Q: The target is malate dehydrogenase from Aliarcobacter butzleri.

Target sequence: MNNKTIGIIGVGNVGSTLAFILATNNICSNILLKDIKNNISEAMALDISQAMQETNSNTKITACLNNEDFKDCDIIIITAGIARKPNMSRDDLLITNAKIVASVMNDISKNNPNAIIIIISNPLDSMVYTALKSSNYPKNKILGMAGTLDSARMSYFIAEKLGFPNVNIKTSVIGGHGDSMVPLIDFSTVDGKKLNEVLSKEDIDDIVIKTKNGGGQIVKLLETGSAYYAPAYSTIAMIEAILNDTKKCFACATILNGEYGYKDIVSGVPVILGKDGVEKIIELEISDFEKEQFSNSINSVKESINILENNFFN

Starting minibinder: SLSEEEKEEYTKKFFEATVLLYEQYNEFMRNDGENAPTEEEKDEYHREFIQTIDELEEEYDEKMQ

Predicted starting complex, target first:
């Protein structure tokens, strides 16, 4: 049994789905749930615990009231934040979620210097930056989930174009989440073959467009709310790499210190994940076009960081 | 089958091999000097690199079962 404790701060759809997957797969011994609405944490802990009676899982799920309760967690997932409200500007949303993430990280860093922190809160790269800026936490122990989700979506659209064959699809997506993502076509494969060996250029272009709109398509169909199954499962891959110290490579949001020519900025890049979190940033040789797209992604994050520096961290 | 010490040693070798493969790939691809590889040589190296990374991960997963 993996005698590990995972904390989840924010128990909306993503957080509760993540807790359910962790418990169902018996990935850890303890799950600690916290939400600003304590009754939600209590309800989810009870409902998931009742569901586990139909499984072989021994995972204990506990609702917690205070950030200090997370002092013994091995991994803490932060999904806390608000959705954009009518008449709320993008800057207001950015600053509001930064306040939430900063408050959580300030308490965690005082009480638990050892946990690996995975940020899911949006805007992701800005929230990872906020978590680092608002604490003295080690840079390798704070990272964001985005590239694993974007890769899963790209893999889905590749499979869809091929007619859902029984093949092994591997993809990699770097940069920011959404329109500023950089799908790495040449590092993506179908049964080890390059994409251009199995798909036309037109199909590959279509897949890139669909991947960038993967979350938006779901939001449009739902009319309210957003995806949560795919984000939750994309976080599981990162959690397993850390808990099992696999040293496998994932695209994750992390702060750069010279890699790709950038410093003190967060973006999605290939990293090796292990028990110490981000153990190595892989500086991949990408095309000039991909470098341009990555630069555009970085500039978008810099704009958000400037807003935070002028309005929150000043 | 594997002891905890054996698992740790194999994981360390996997990590070191992974990093080395990426470093060698980047060194090969960055060569723009007089002995720079042709586009065909780059394509072949890239294909071999992808295969080697995949095989390394598969071998690791098999060992850790």
């Amino acid at each position: 049994m993996n005698n590990k404790t995972i904390g989840i701060i924010g128990v909306g759809n993503v957080g509760s789905t993540l807790a359910f997957i962790l418990a169902t797969n018996n990935i850890c011994s303890n799950i600690l749930l916290k939400d600003i609405k304590n009754n939600i944490s209590e309800a989810m802990a009870l409902d998931i615990s009742q569901a586990m009676q139909e499984t072989n899982s021994n995972t204990k799920i506990t609702a917690c009231l205070n950030n200090e309760d997370f002092k013994d967690c091995d991994i803490i997932i932060i999904t806390a934040g608000i959705a954009r409200k009518p008449n709320m500007s993008r800057d207001d949303l950015l600053i509001t979620n930064a306040k939430i993430v900063a408050s959580v990280m300030n308490d965690i860093s005082k009480n638990n210097p050892n946990a690996i922190i995975i940020i899911i809160s949006n805007p992701l790269d800005s929230m990872v930056y906020t978590a680092l800026k608002s604490s003295n936490y080690p840079k390798n122990k704070i990272l964001g989930m985005a590239g694993t989700l974007d890769s899963a979506r790209m893999s889905y659209f590749i499979a869809e174009k091929l007619g859902f064959p029984n093949v092994n699809i591997k993809t990699s997506v770097i940069g920011g989440h959404g329109d500023s993502m950089v799908p790495l076509i040449d590092f993506s494969t179908v049964d080890g073959k390059k994409l251009n060996e199995v798909l036309s250029k037109e199909d590959i272009d279509d897949i890139v467009i669909k991947t960038k709109n993967g979350g938006g398509q779901i939001v449009k169909l739902l009319e309210t709310g957003s995806a949560y199954y795919a984000p939750a499962y994309s976080t599981i891959a990162m959690i397993e790499a850390i808990l099992n110290d696999t040293k496998k490579c994932f695209a994750c949001a992390t702060i750069l210190n010279g890699e790709y020519g950038y410093k003190d900025i967060v973006s999605g890049v290939p990293v090796i994940l292990g028990k110490d979190g981000v153990e190595k940033i892989i500086e991949l040789e990408i095309s000039d076009f991909e470098k341009e797209q990555f630069s555009n992604s970085i500039n978008s994050v810099k704009e958000s960081i400037n807003i935070l520096e002028n309005n929150f961290f000043n | 089958s594997l002891s905890e010490e054996e698992k740790e040693e194999y994981t360390k070798k996997f990590f070191e091999a992974t990093v080395l493969l990426y470093e060698q790939y980047n060194e090969f691809m960055r060569n723009d000097g007089e002995n720079a590889p042709t586009e065909e040589e780059k394509d072949e190296y890239h294909r071999e690199f992808i295969q080697t990374i995949d095989e390394l991960e598969e071998e690791y997963d098999e060992k850790m079962q």

A: Every structure here, and every judgment that binding rises, falls or holds, is computed rather than measured.

Q: What is the expected binding outcome of I50→L in the binder?

A: Probably improved binding, so this design becomes the baseline. On the binder's second helix, I50 only grazes the target's F187 and T189, whereas leucine rests against both. Leucine branches farther from the backbone, which may help it reach this partly nonpolar patch.

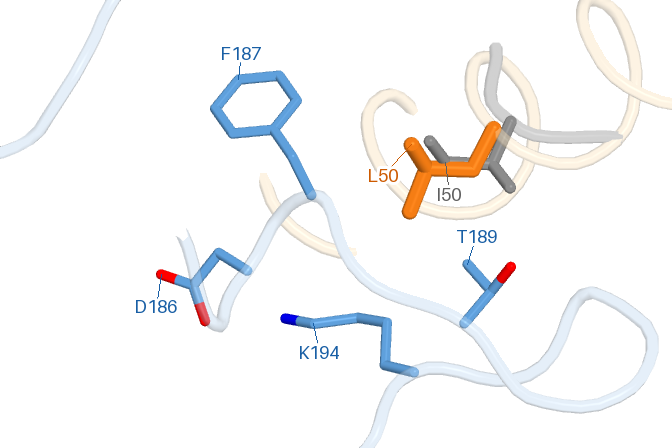
I50→L beside the target's F187 and T189, with the old side chain gray, the new one orange and target residues blue. Only one of the repeated predictions is pictured each time, with dashes for its possible hydrogen bonds; a bond that most other predictions lack is treated as absent in the text.

Q: How is Y22→V expected to fare against the baseline?

A: Binding is likely improved, and the substitution is kept. On the first helix, tyrosine touches the target's I282 and L284, while valine touches only I282. Elsewhere, the binder's L50 reaches the target's K194, and its E57 and Y60 engage the target's K248, although its F14 and H46 lose contacts. A smaller side chain may let the helices settle more favorably.

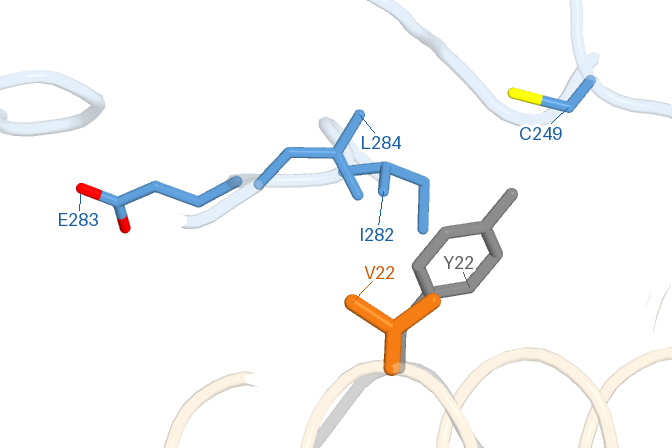
Y22→V near the target's I282 and L284.

Q: Following F14→Y, Q51→M and D54→Y, how does the binder compare?

A: It is predicted to bind better, and all three carry forward. Position 14 stays against the target's K248. Methionine lies against the target's G192, which glutamine only brushed. Position 54 gives up a salt bridge to the target's K170 and a hydrogen bond to its T189, and the tyrosine spreads over its N168, D191 and G192. The binder's D43 also pairs with the target's K194. Covering the exposed loop around that glycine may be what helps, but no single substitution can take the credit.

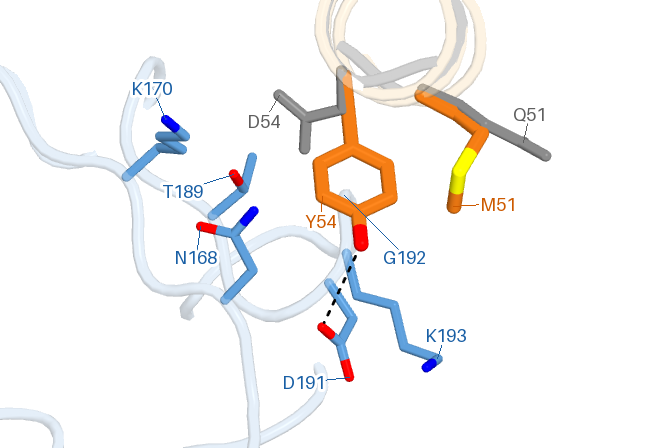
D54→Y and Q51→M with the target's N168, K170, D191 and G192.

Q: Give me a call on V22→Y, M51→E and Y54→D: keep, cut or indifferent?

A: Cut; predicted binding worsens sharply. Y22 regains the target's L284 and D54 regains the salt bridge to its K170, but the tyrosine's cover over the target loop is gone, and E51 hardly reaches G192. The binder's N26 also loses its hydrogen bond to the backbone of the target's E285. Acidic side chains near the target's D191 may be unwelcome, though the substitutions cannot be separated.

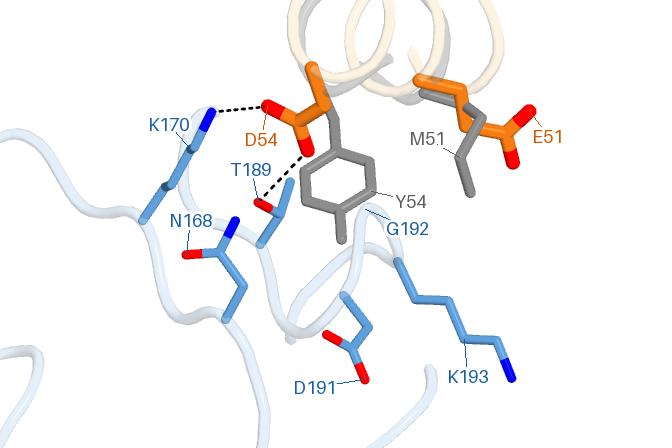
Y54→D and M51→E near the target's K170, D191 and G192.

Q: Does the E4→P variant lose affinity for the target?

A: No, predicted affinity is about the same, and the baseline stays. Neither residue makes lasting contact with the target, and proline is often tolerated at the start of a helix. The salt bridge from the binder's D43 to the target's K194 disappears at no apparent cost.

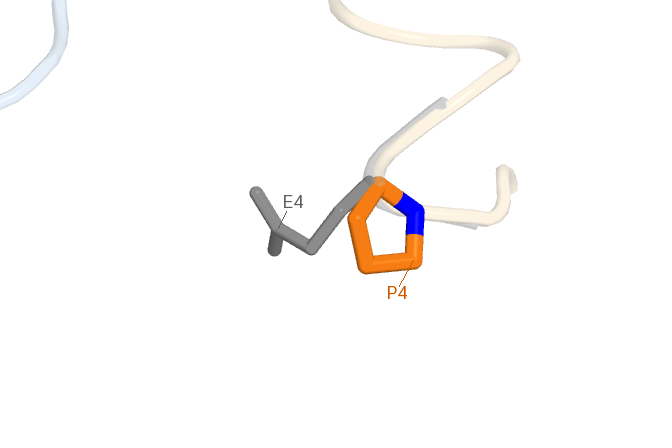
E4→P, with no target residue close enough to draw.

Q: What outcome is expected from D32→N?

A: Probably unchanged binding, so it is not adopted. This position lies in the loop between the binder's helices, and neither side chain holds on to the target. The binder's D43 again loses its salt bridge, suggesting that this pairing is dispensable.

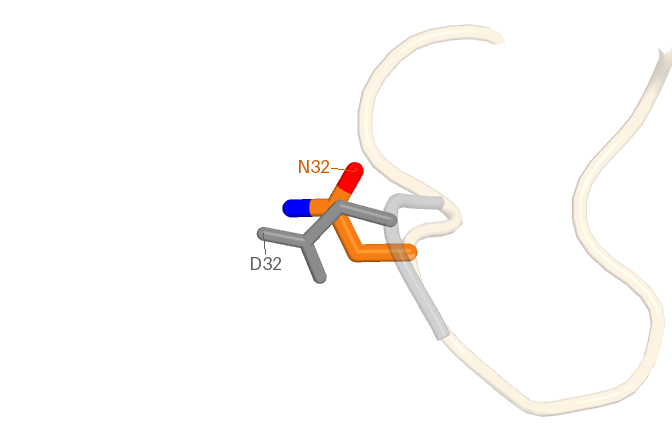
D32→N, with no target residue near enough to show.

Q: Report the expected outcome of R47→K relative to the baseline.

A: Likely comparable, and arginine stays. On the second helix, it forms a salt bridge with the target's E197 but also lies against the like-charged K194. Lysine merely touches E197. Losing an attraction and a repulsion together may roughly balance out.

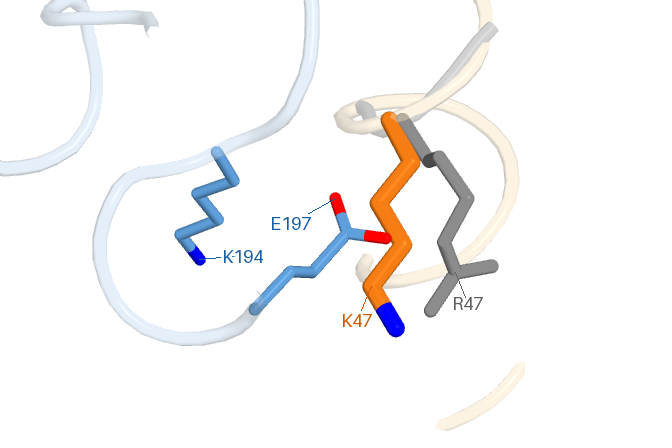
R47→K beside the target's K194 and E197.

Q: With T11→N, E57→W and D61→E, how does the binder compare?

A: It is predicted to bind worse, so the baseline holds. N11 hydrogen-bonds to the backbone of the target's D245 and stays on its T246, but leaves its K247. E61 preserves the salt bridge to the target's K248. W57 lies against the target's N168 and K170, without glutamate's salt bridges to K170 and K248. That lost charge pairing is a plausible cause, though it is not isolated.

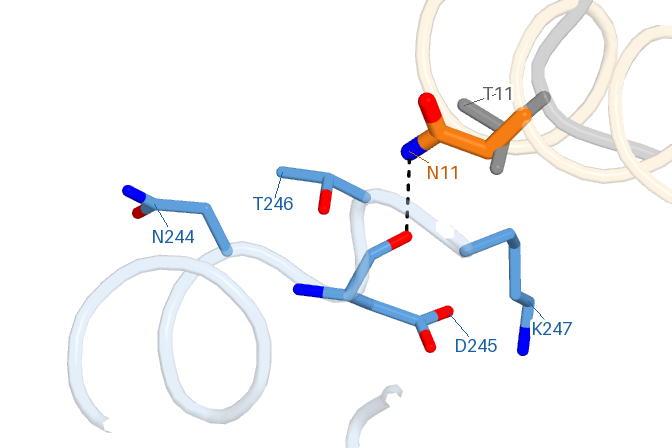
T11→N near the target's D245, T246 and K247.

Q: Keep, cut or indifferent on L50→W?

A: Cut; predicted binding falls steeply. Leucine fits against the target's F187, T189 and K194, while the tryptophan design yields no reliable bound arrangement, so its contacts cannot be read. The large ring is probably too bulky for a site that suits leucine.

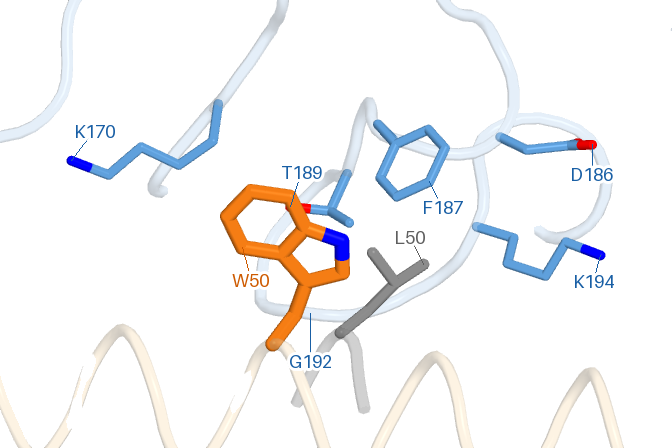
L50→W with the target's F187, T189 and K194.

Q: Does the design with T11→N, M51→A and E57→V lose affinity?

A: Yes, affinity is predicted to drop, and none is retained. N11 again trades the target's K247 for a hydrogen bond to the backbone of D245. Alanine no longer reaches the target's G192, and valine only skims its K170, with no charge to pair with either K170 or K248. Any of these losses could contribute.

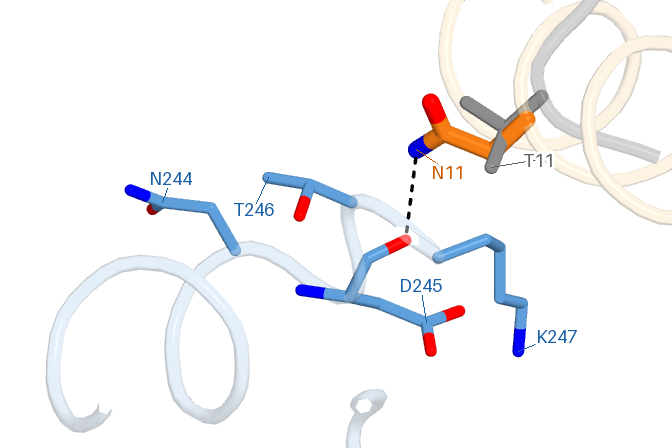
T11→N alongside the target's D245, T246 and K247.

Q: What is the expected binding outcome of R30→K?

A: Probably little change, leaving the baseline in place. Near the end of the first helix, arginine forms a salt bridge with the target's E285. Lysine keeps the contact without the bridge, so that precise pairing seems to add little.

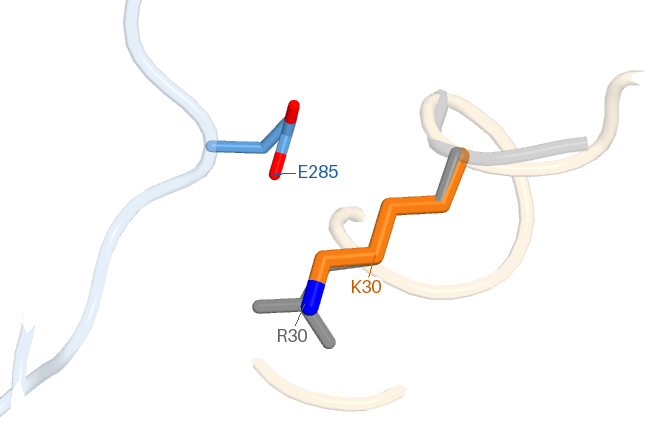
R30→K next to the target's E285.

Q: How are R30→K, D43→W and E57→Q together expected to fare?

A: Binding is likely much impaired, and the design is set aside. K30 still touches the target's E285. W43 lies on the target's K194 and E197, replacing the salt bridge to K194. Q57 scarcely meets the target's K170 and loses the bridges to it and K248. Since R30→K alone makes little difference, suspicion falls on the added bulk at 43, the missing charge at 57, or both.

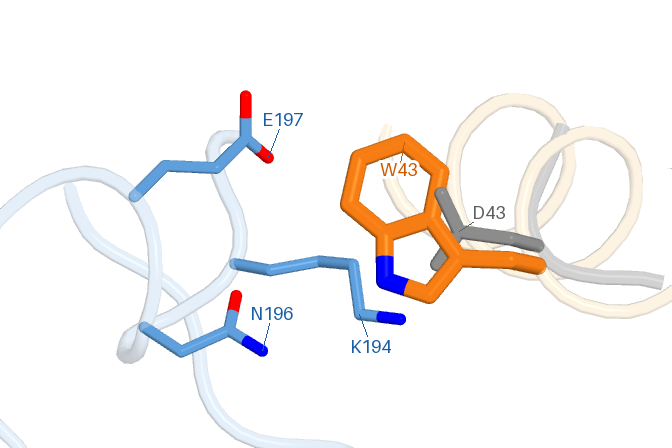
D43→W near the target's K194 and E197.

Q: Following E58→K, how does the binder compare with the baseline?

A: It is predicted to bind comparably, so glutamate remains. E58 hydrogen-bonds to the target's N168, while lysine finds no stable partner. That bond apparently matters little, perhaps because water can take its place.

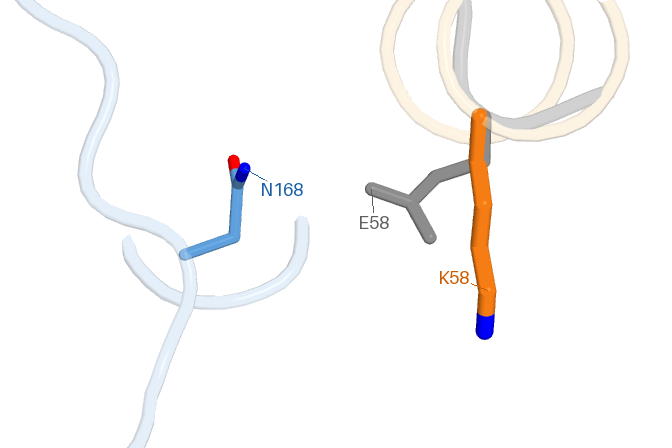
E58→K near the target's N168.

Q: What is your call on R47→W, L50→K and Y54→N?

A: Cut; predicted binding worsens. W47 lies along the target's G192, K193 and K194, without the salt bridge to E197. K50 still touches the target's F187 and T189 and hydrogen-bonds to the F187 backbone, but brings a charge into a partly nonpolar site. N54 touches the target's K170 and leaves the loop that tyrosine covered. The new charge and lost cover are plausible causes, though neither is isolated.

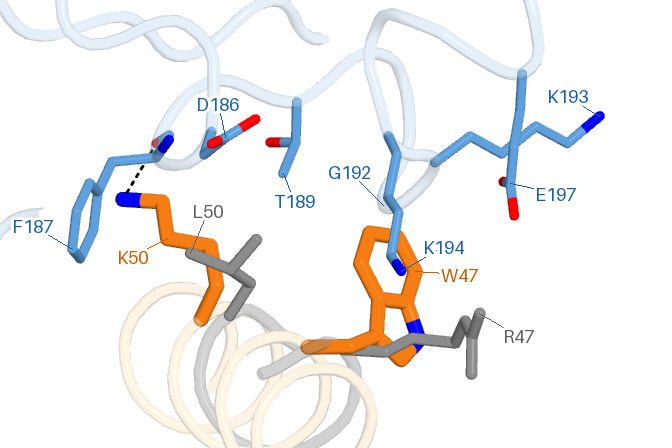
L50→K and R47→W with the target's F187, T189, G192 and K194.

Q: Which design is best overall?

A: The one carrying F14→Y, Y22→V, I50→L, Q51→M and D54→Y. It is predicted to bind far better than the start, with a confidently modelled interface.

Final sequence: SLSEEEKEEYTKKYFEATVLLVEQYNEFMRNDGENAPTEEEKDEYHREFLMTIYELEEEYDEKMQ

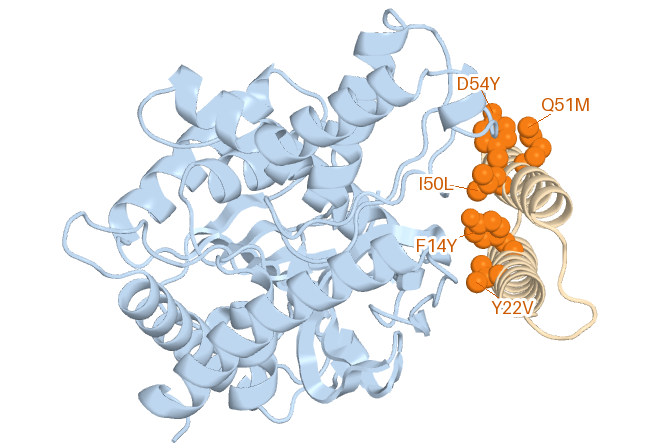
The final complex, with the target pale blue, the binder pale orange and side chains that differ from the start as orange spheres.

Q: What does this target want from a binder?

A: The predictions favor a medium-sized hydrophobic side chain at binder position 50, with leucine against the target's F187 and T189, and a compact valine at 22 against its I282. They also favor M51 and Y54 covering the target's G192 loop, with Y14 beside its K248, though these are supported only as a group. An acid at 57 looks worth keeping between the target's K170 and K248: every design replacing it fares worse, although each has other substitutions too.

In the modelled interface, the binder's F15 and V19 lie against the target's strands, and its N26 and H46 hydrogen-bond to the target's backbone, but these positions are never varied. Binder positions 4, 32 and 58 tolerate the substitutions tried, and lysine serves about as well as arginine at 30 and 47.

The predictions argue most directly against tryptophan at 50, and also disfavor tyrosine at 22 and combinations that put small or charged side chains at 51 and 54. They tend to reward a close fit over any single added salt bridge or hydrogen bond.